Side-chain substitutions in a nanobody designed against bacterial arsenate reductase

The starting design is a 113-residue nanobody that lies against a largely helical face of bacterial arsenate reductase, touching it through its binding loops (CDRs) and part of its framework. All structures and binding outcomes here are computed, and none is measured.

Target: MDYKAVHIVEETPSQEVILNWLETSGFELKQFFNTSGIKYRELGLKDKVGSLSNQEAAELLASDGMLLKRPILVENGTVKQIGYRKPYEELGLK

Starting design: DVQLVESGGGLVQPGGSLRLSCAASESKVSDYLMAWYRQGPGEQRELVAVILSSGILIYADSVKGRFTISRDNAKNMVYLLMSNLRPEDTAVYYCNRNASIPWGQGTQVTVSS

Folding the sequences together gives this model.
């Protein structure tokens, strides 16, 4: 039985890890933000997020654990899913 | 070993102004996200103002238009200029680098008539 390295990220990773996700995973920058969260609203980020670079977003996401949308499903260092959108079985994961 | 020292707090009347300072050692403030936080009595610490390493400024809605974060790279300082102060701004104010280093003592701001 073949086995892939897959894990769920529920704690805020380093800025460097988040930057790599933003650059390599094909998701839009906004998808990484917890847009329904209190911190997102309190900082008025709806008006800012569209103008952030990947580096700027990674800095901000790493700075406050309530800003990052969770959980994040990572397979072999690449983000597969952000939030609970699809059951993991539909993604072909064990 | 990075240390941040907050200063400039005090007692002010509503509507008044105050400038807080954050002195950094061992690293350049321009290389990091720098932020001001505050904690009122019995409350959790909340993010108030952010300056990204790129220079982009982000403010909590509760202080937008009244507070200004800035930095002086030559002096390695971060500032928070607070104007039109209100009693609800009463708190201990802290600066931090990406919330990633031990918190300093903070500086008390008290807004009372």
């Amino acid at each position: 039985m073949d086995y892939k390295a897959v894990h769920i990220v529920e704690e805020t990773p380093s800025q460097e890890v988040i930057l790599n996700w933003l650059e390599t995973s094909g998701f839009e920058l906004k998808q990484f933000f917890n847009t329904s969260g209190i911190k997102y609203r309190e900082l008025g980020l709806k008006d800012k997020v569209g103008s952030l670079s990947n580096q700027e977003a990674a800095e901000l996401l790493a700075s406050d654990g309530m800003l990052l949308k969770r959980p994040i499903l990572v397979e072999n260092g690449t983000v597969k899913q952000i939030g609970y959108r699809k059951p993991y079985e539909e993604l072909g994961l064990k | 070993d990075v240390q941040l020292v907050e200063s400039g707090g005090g007692l002010v009347q509503p509507g008044g102004s105050l400038r807080l300072s954050c002195a950094a050692s061992e690293s350049k403030v321009s290389d990091y996200l720098m932020a001001w936080y505050r904690q009122g009595p019995g409350e959790q610490r909340e993010l108030v103002a952010v300056i990204l390493s790129s220079g982009i400024l982000i403010y909590a809605d509760s202080v937008k238009g009244r507070f200004t974060i800035s930095r002086d790279n030559a002096k390695n300082m971060v500032y928070l200029l607070m104007s039109n102060l209100r009693p609800e701004d009463t708190a201990v104010y802290y600066c931090n680098r990406n919330a990633s280093i031990p918190w300093g003592q903070g500086t008390q701001v008290t807004v009372s008539s």

Numbering is sequential along each chain and follows no antibody scheme. In CDR1, binder L33 rests on target E59, L60 and S63. In CDR2, binder L52 and S54 meet target E56, binder S53 hydrogen-bonds to target E59, and binder I58 covers target L43, L45 and L60. Binder N98, in CDR3, touches target S63, while the framework lies against target E42 and L43. The site thus mixes leucines with acidic side chains. Each mutant is built on, and compared with, the best design so far, called the template.

The binder is altered by L33F and L52F, and its predicted grip on the target tightens. Binder F33 keeps the leucine's partners, while binder F52 reaches target L52 as well as E56. Binder N98 gains a hydrogen bond to the backbone of target E59, and binder S53 loses its bonds to that residue. The rings plausibly cover the surface better, though their contributions are not separated here. This mutant becomes the template.

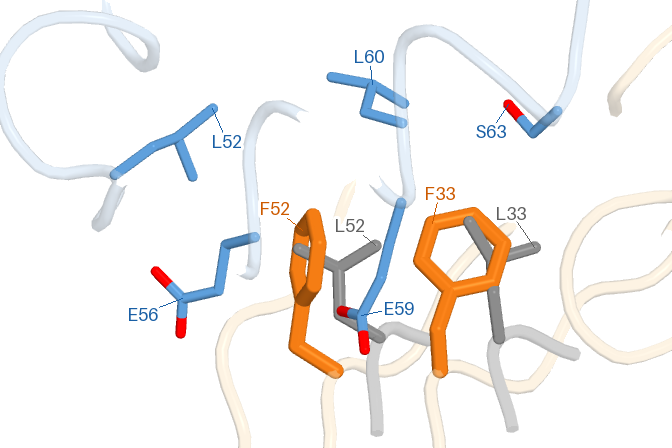
L33F and L52F beside target L52, E56, E59, L60 and S63, with old side chains gray, new ones orange and target residues blue. These views use one predicted model apiece and draw its polar contacts as dashes; the text goes by what most predictions agree on, which may be fewer bonds.

With F33I, the binder is predicted to bind far more weakly than the template. The ring that lies across target E59, L60 and S63 gives way to a smaller, branched side chain, and no reliable binding arrangement emerges. Hydrophobicity alone seems insufficient here.

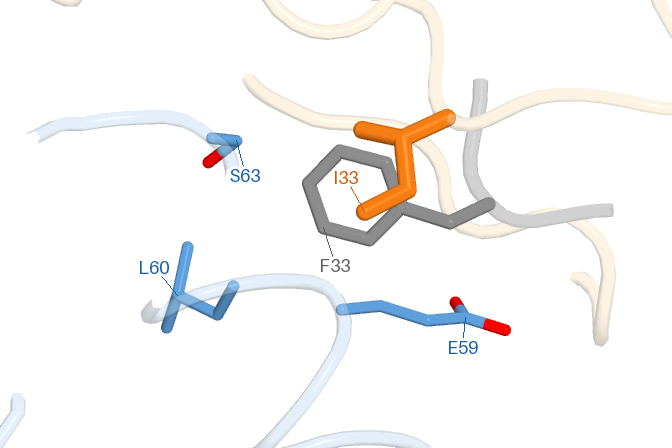
F33I beside target E59, L60 and S63.

According to the structural model, F33L with F52P greatly decreases binding. Both rings are removed, and the binder cannot be placed with confidence. Proline may also distort CDR2, but that cannot be distinguished from the lost packing.

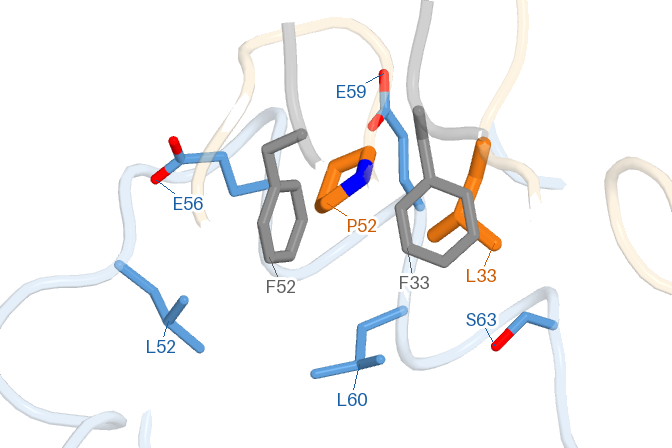
F33L and F52P beside target L52, E56, E59, L60 and S63.

For the F33E mutant, we expect binding to be much weaker than the template's. The glutamate gives up target L60 and S63 and sits close to target E59, where like charges probably repel. Binder N98 also loses its hydrogen bond to the backbone of target E59.

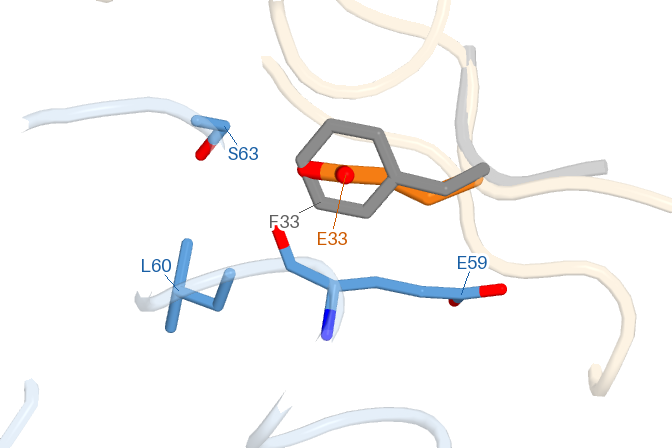
F33E beside target E59, L60 and S63.

The substitution F52Y loosens the binder's modelled grip. Tyrosine keeps the packing against target L52 and E56 and even adds a hydrogen bond to the latter's backbone. The contacts do not explain the decline, although taking a hydroxyl out of water can cost more than its new bond returns.

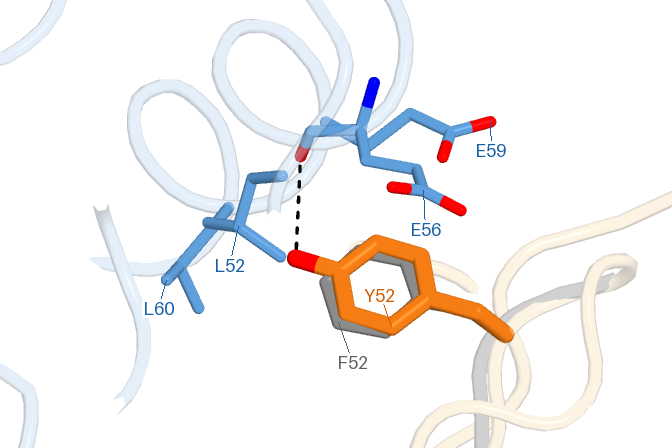
F52Y beside target L52, E56, E59 and L60.

Evaluated next, F52N is predicted to bind far more weakly than the template. No dependable complex is obtained, perhaps because a small polar amide cannot replace the ring against target L52 and E56.

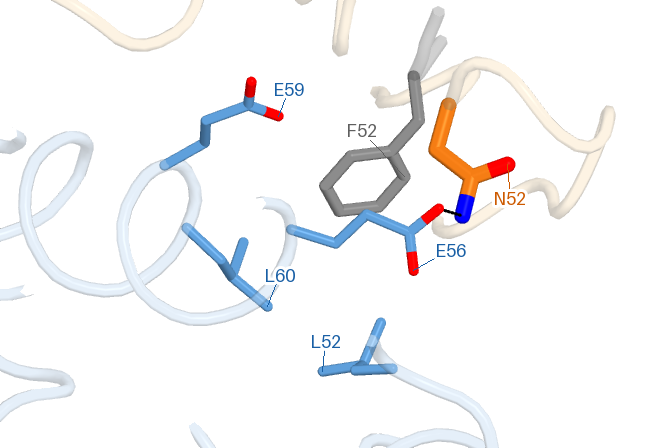
F52N beside target L52, E56, E59 and L60.

In the structural model, the CDR3 pair N98L and A99Q decreases binding. Binder L98 touches target E59 and S63 but lacks the asparagine's hydrogen bonds to target Q15 and the E59 backbone, and binder Q99 finds no lasting partner. A salt bridge from binder E46 to target K39 also disappears. These polar losses may explain the result, though neither substitution is tested alone.

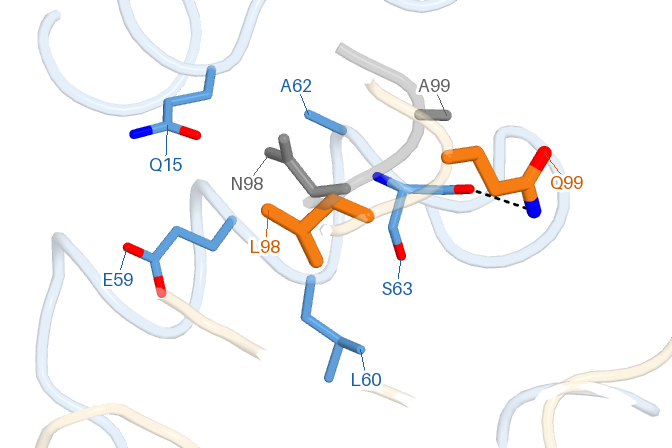
N98L and A99Q beside target Q15, E59, L60, A62 and S63.

For I56A, in CDR2, we expect binding about on par with the template's. The isoleucine only grazes target K48, S51, L52 and E56, and alanine still brushes the last of these, so there seems little to lose. Contacts elsewhere come and go, and the template is retained.

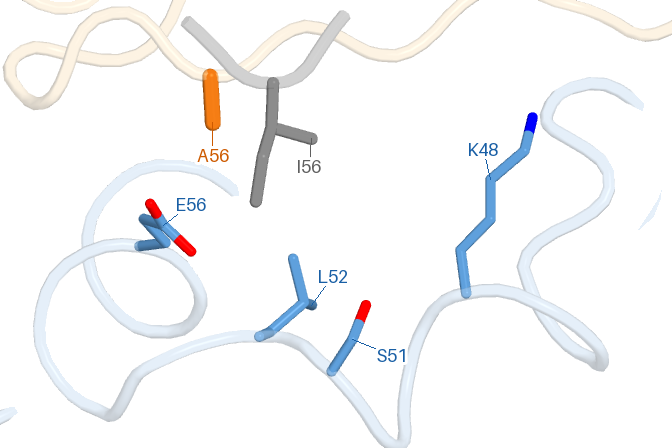
I56A beside target K48, S51, L52 and E56.

Altering the binder by N98K tightens its predicted hold. The asparagine's hydrogen bonds give way to packing against target Q15 and a salt bridge with target E16. A long, positive side chain appears to suit this acidic neighbour, even though binder F33 loses touch with target L60. The template now carries N98K along with both phenylalanines.

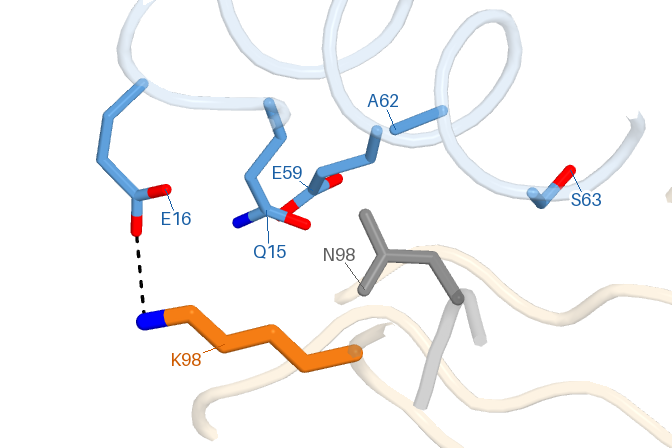
N98K beside target Q15, E16, E59, A62 and S63.

The reversion F33L is computed to bind far more weakly than this template. Leucine contacts target E59 and L60 in place of E59 and S63, and binder I58 comes away from target L60. This mutant isolates binder position 33 and indicates that its ring matters in its own right.

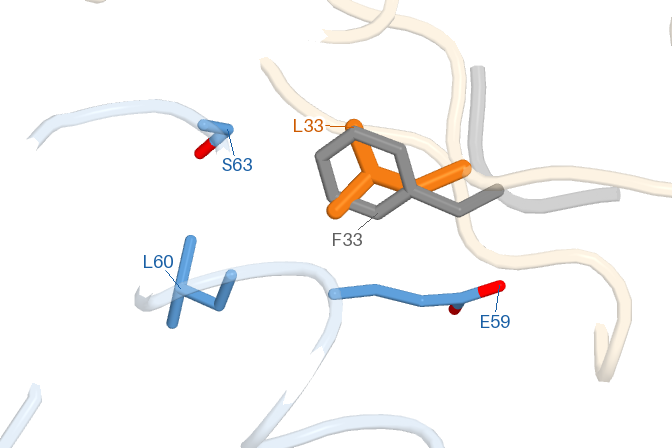
F33L beside target E59, L60 and S63.

According to the model, F33I, now made alongside binder K98, sharply decreases binding. The ring's packing against target E59 and S63 is removed, and again the binder has no trustworthy placement. The lysine evidently does not compensate.

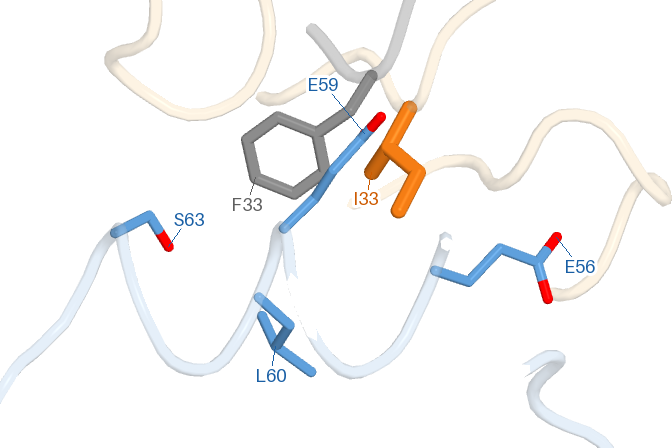
F33I beside target E56, E59, L60 and S63.

For the S54T mutant, expected binding roughly matches the template's. Threonine retains a hydroxyl at this CDR2 position, and with it the hydrogen bond to target E56. The extra methyl brings no clear benefit, and the template keeps serine.

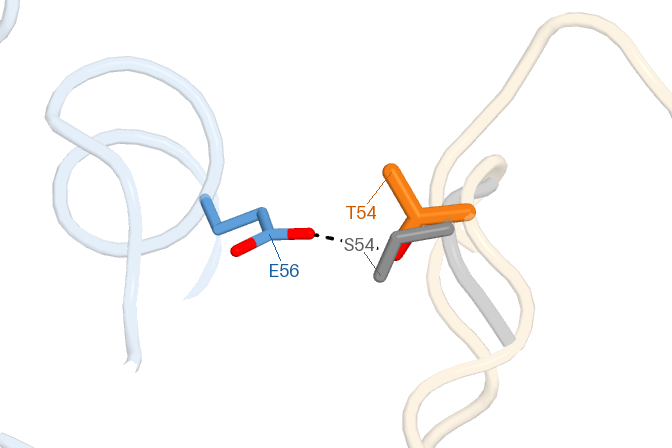
S54T beside target E56.

The binder is altered by I58E, and its predicted grip loosens greatly. The side chain leaves target L43, L45 and L60 for a salt bridge with target K48. The binder shifts, and its K98 loses the salt bridge with target E16. The new charge pair apparently cannot repay the loss of hydrophobic packing and the accompanying rearrangement.

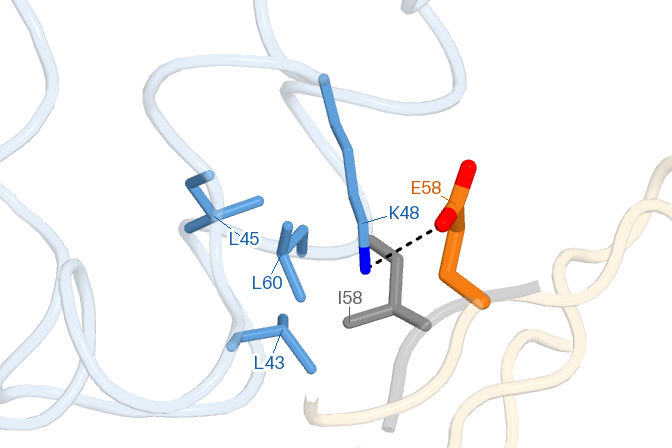
I58E beside target L43, L45, K48 and L60.

With S54L, the binder is predicted to bind much more weakly than the template. Leucine cannot supply the side-chain hydrogen bond to target E56, and the model settles on no convincing complex. Since threonine is tolerated, the missing hydroxyl, the greater bulk or both may be responsible.

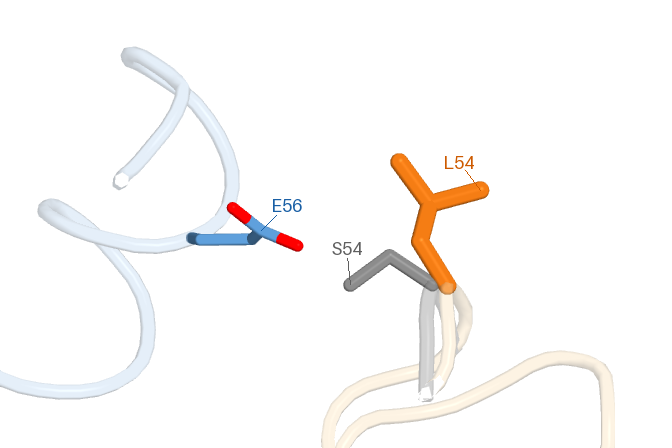
S54L beside target E56.

The structural model indicates that F52E strongly decreases binding. The glutamate loses the ring's contact with target L52 and lies near target E56 and E59. As at binder position 33, charge repulsion probably compounds the loss of packing.

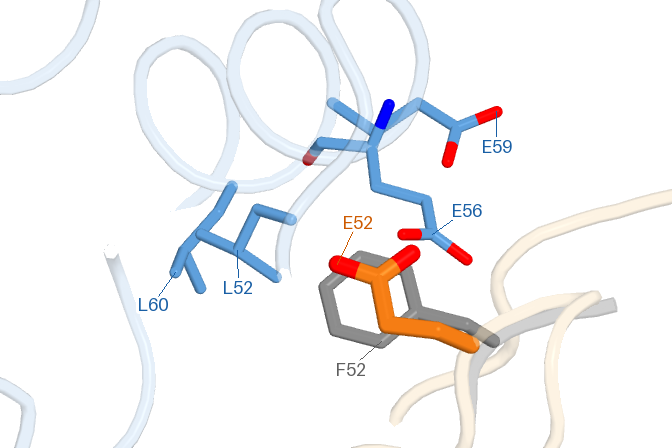
F52E beside target L52, E56, E59 and L60.

For V50L, in CDR2, we expect weaker binding than the template's. Valine makes no persistent target contact, and leucine only skims target L60, which binder I58 then ceases to pack against. The larger side chain may disturb its neighbour while adding little itself.

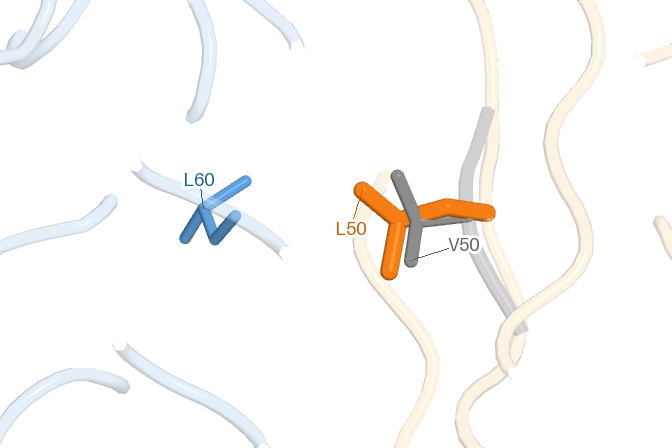
V50L beside target L60.

The substitution I56K tightens the binder's computed grip. Where isoleucine makes only glancing contact, lysine hydrogen-bonds to target S51 and lies along target L52 and E56, and its charge may suit the acidic surroundings. The binder shifts, so that its F33 regains target L60 and its Y37 trades a hydrogen bond with the backbone of target S63 for one with target D64, while its I58 leaves target L45. This mutant becomes the template.

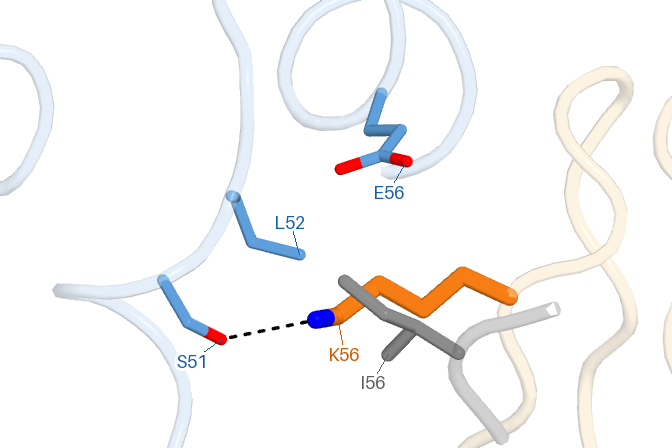
I56K beside target S51, L52 and E56.

Evaluated together, F33V and K56H give a binder predicted to bind more weakly than the template. Binder V33 keeps only target E59, although binder V50 now meets target L43 and L60. Binder H56 hydrogen-bonds to target E56 but loses target S51 and L52. Shorter reach at either position could account for the decline.

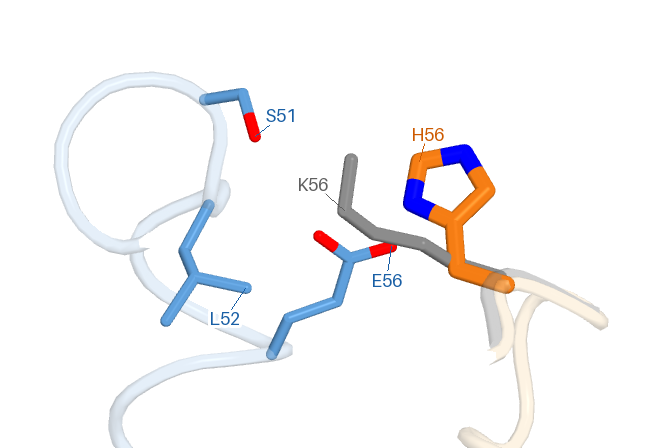
K56H beside target S51, L52 and E56.

The best design overall carries L33F, L52F, I56K and N98K. It has a confidently modelled interface and is predicted to bind far better than the starting design.

Final design: DVQLVESGGGLVQPGGSLRLSCAASESKVSDYFMAWYRQGPGEQRELVAVIFSSGKLIYADSVKGRFTISRDNAKNMVYLLMSNLRPEDTAVYYCNRKASIPWGQGTQVTVSS

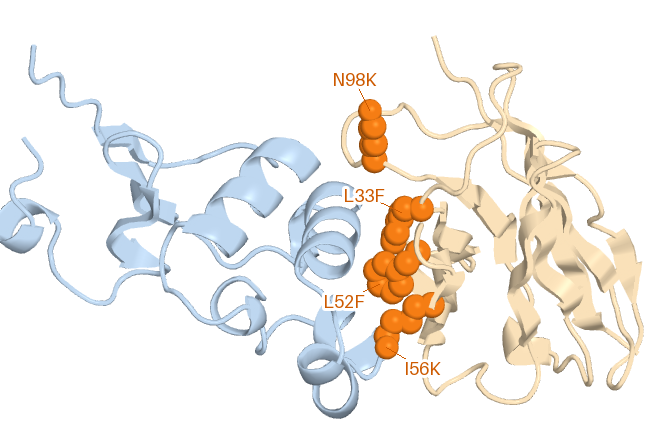
The final complex, with the target pale blue, the binder pale orange and side chains that differ from the start shown as orange spheres.

Against this target, the predictions favor phenylalanine at binder positions 33 and 52, together covering target L52, E56, E59, L60 and S63. They also favor keeping hydrophobic binder I58 against target L43, and a small hydroxyl side chain, serine or threonine, at binder position 54 to bond with target E56. Lysine is preferred at binder position 56, beside target S51 and E56, and at binder position 98, although the latter's salt bridge with target E16 is not among the final contacts, leaving its role there uncertain. Hydrogen bonds from binder Y37, S53 and the A99 backbone support this core, reaching target D64, E59 and the A62–S63 backbone respectively.

The predictions disfavor glutamate at binder positions 33, 52 and 58, where it meets like charges or displaces hydrophobic packing. They also disfavor aliphatic replacements for binder F33, polar replacements for binder F52, even tyrosine, and leucine at binder positions 50 and 54. An added hydrogen bond or salt bridge does not by itself improve predicted binding, and the favored designs pair aromatic and hydrophobic packing with positive charge near the target's acidic residues.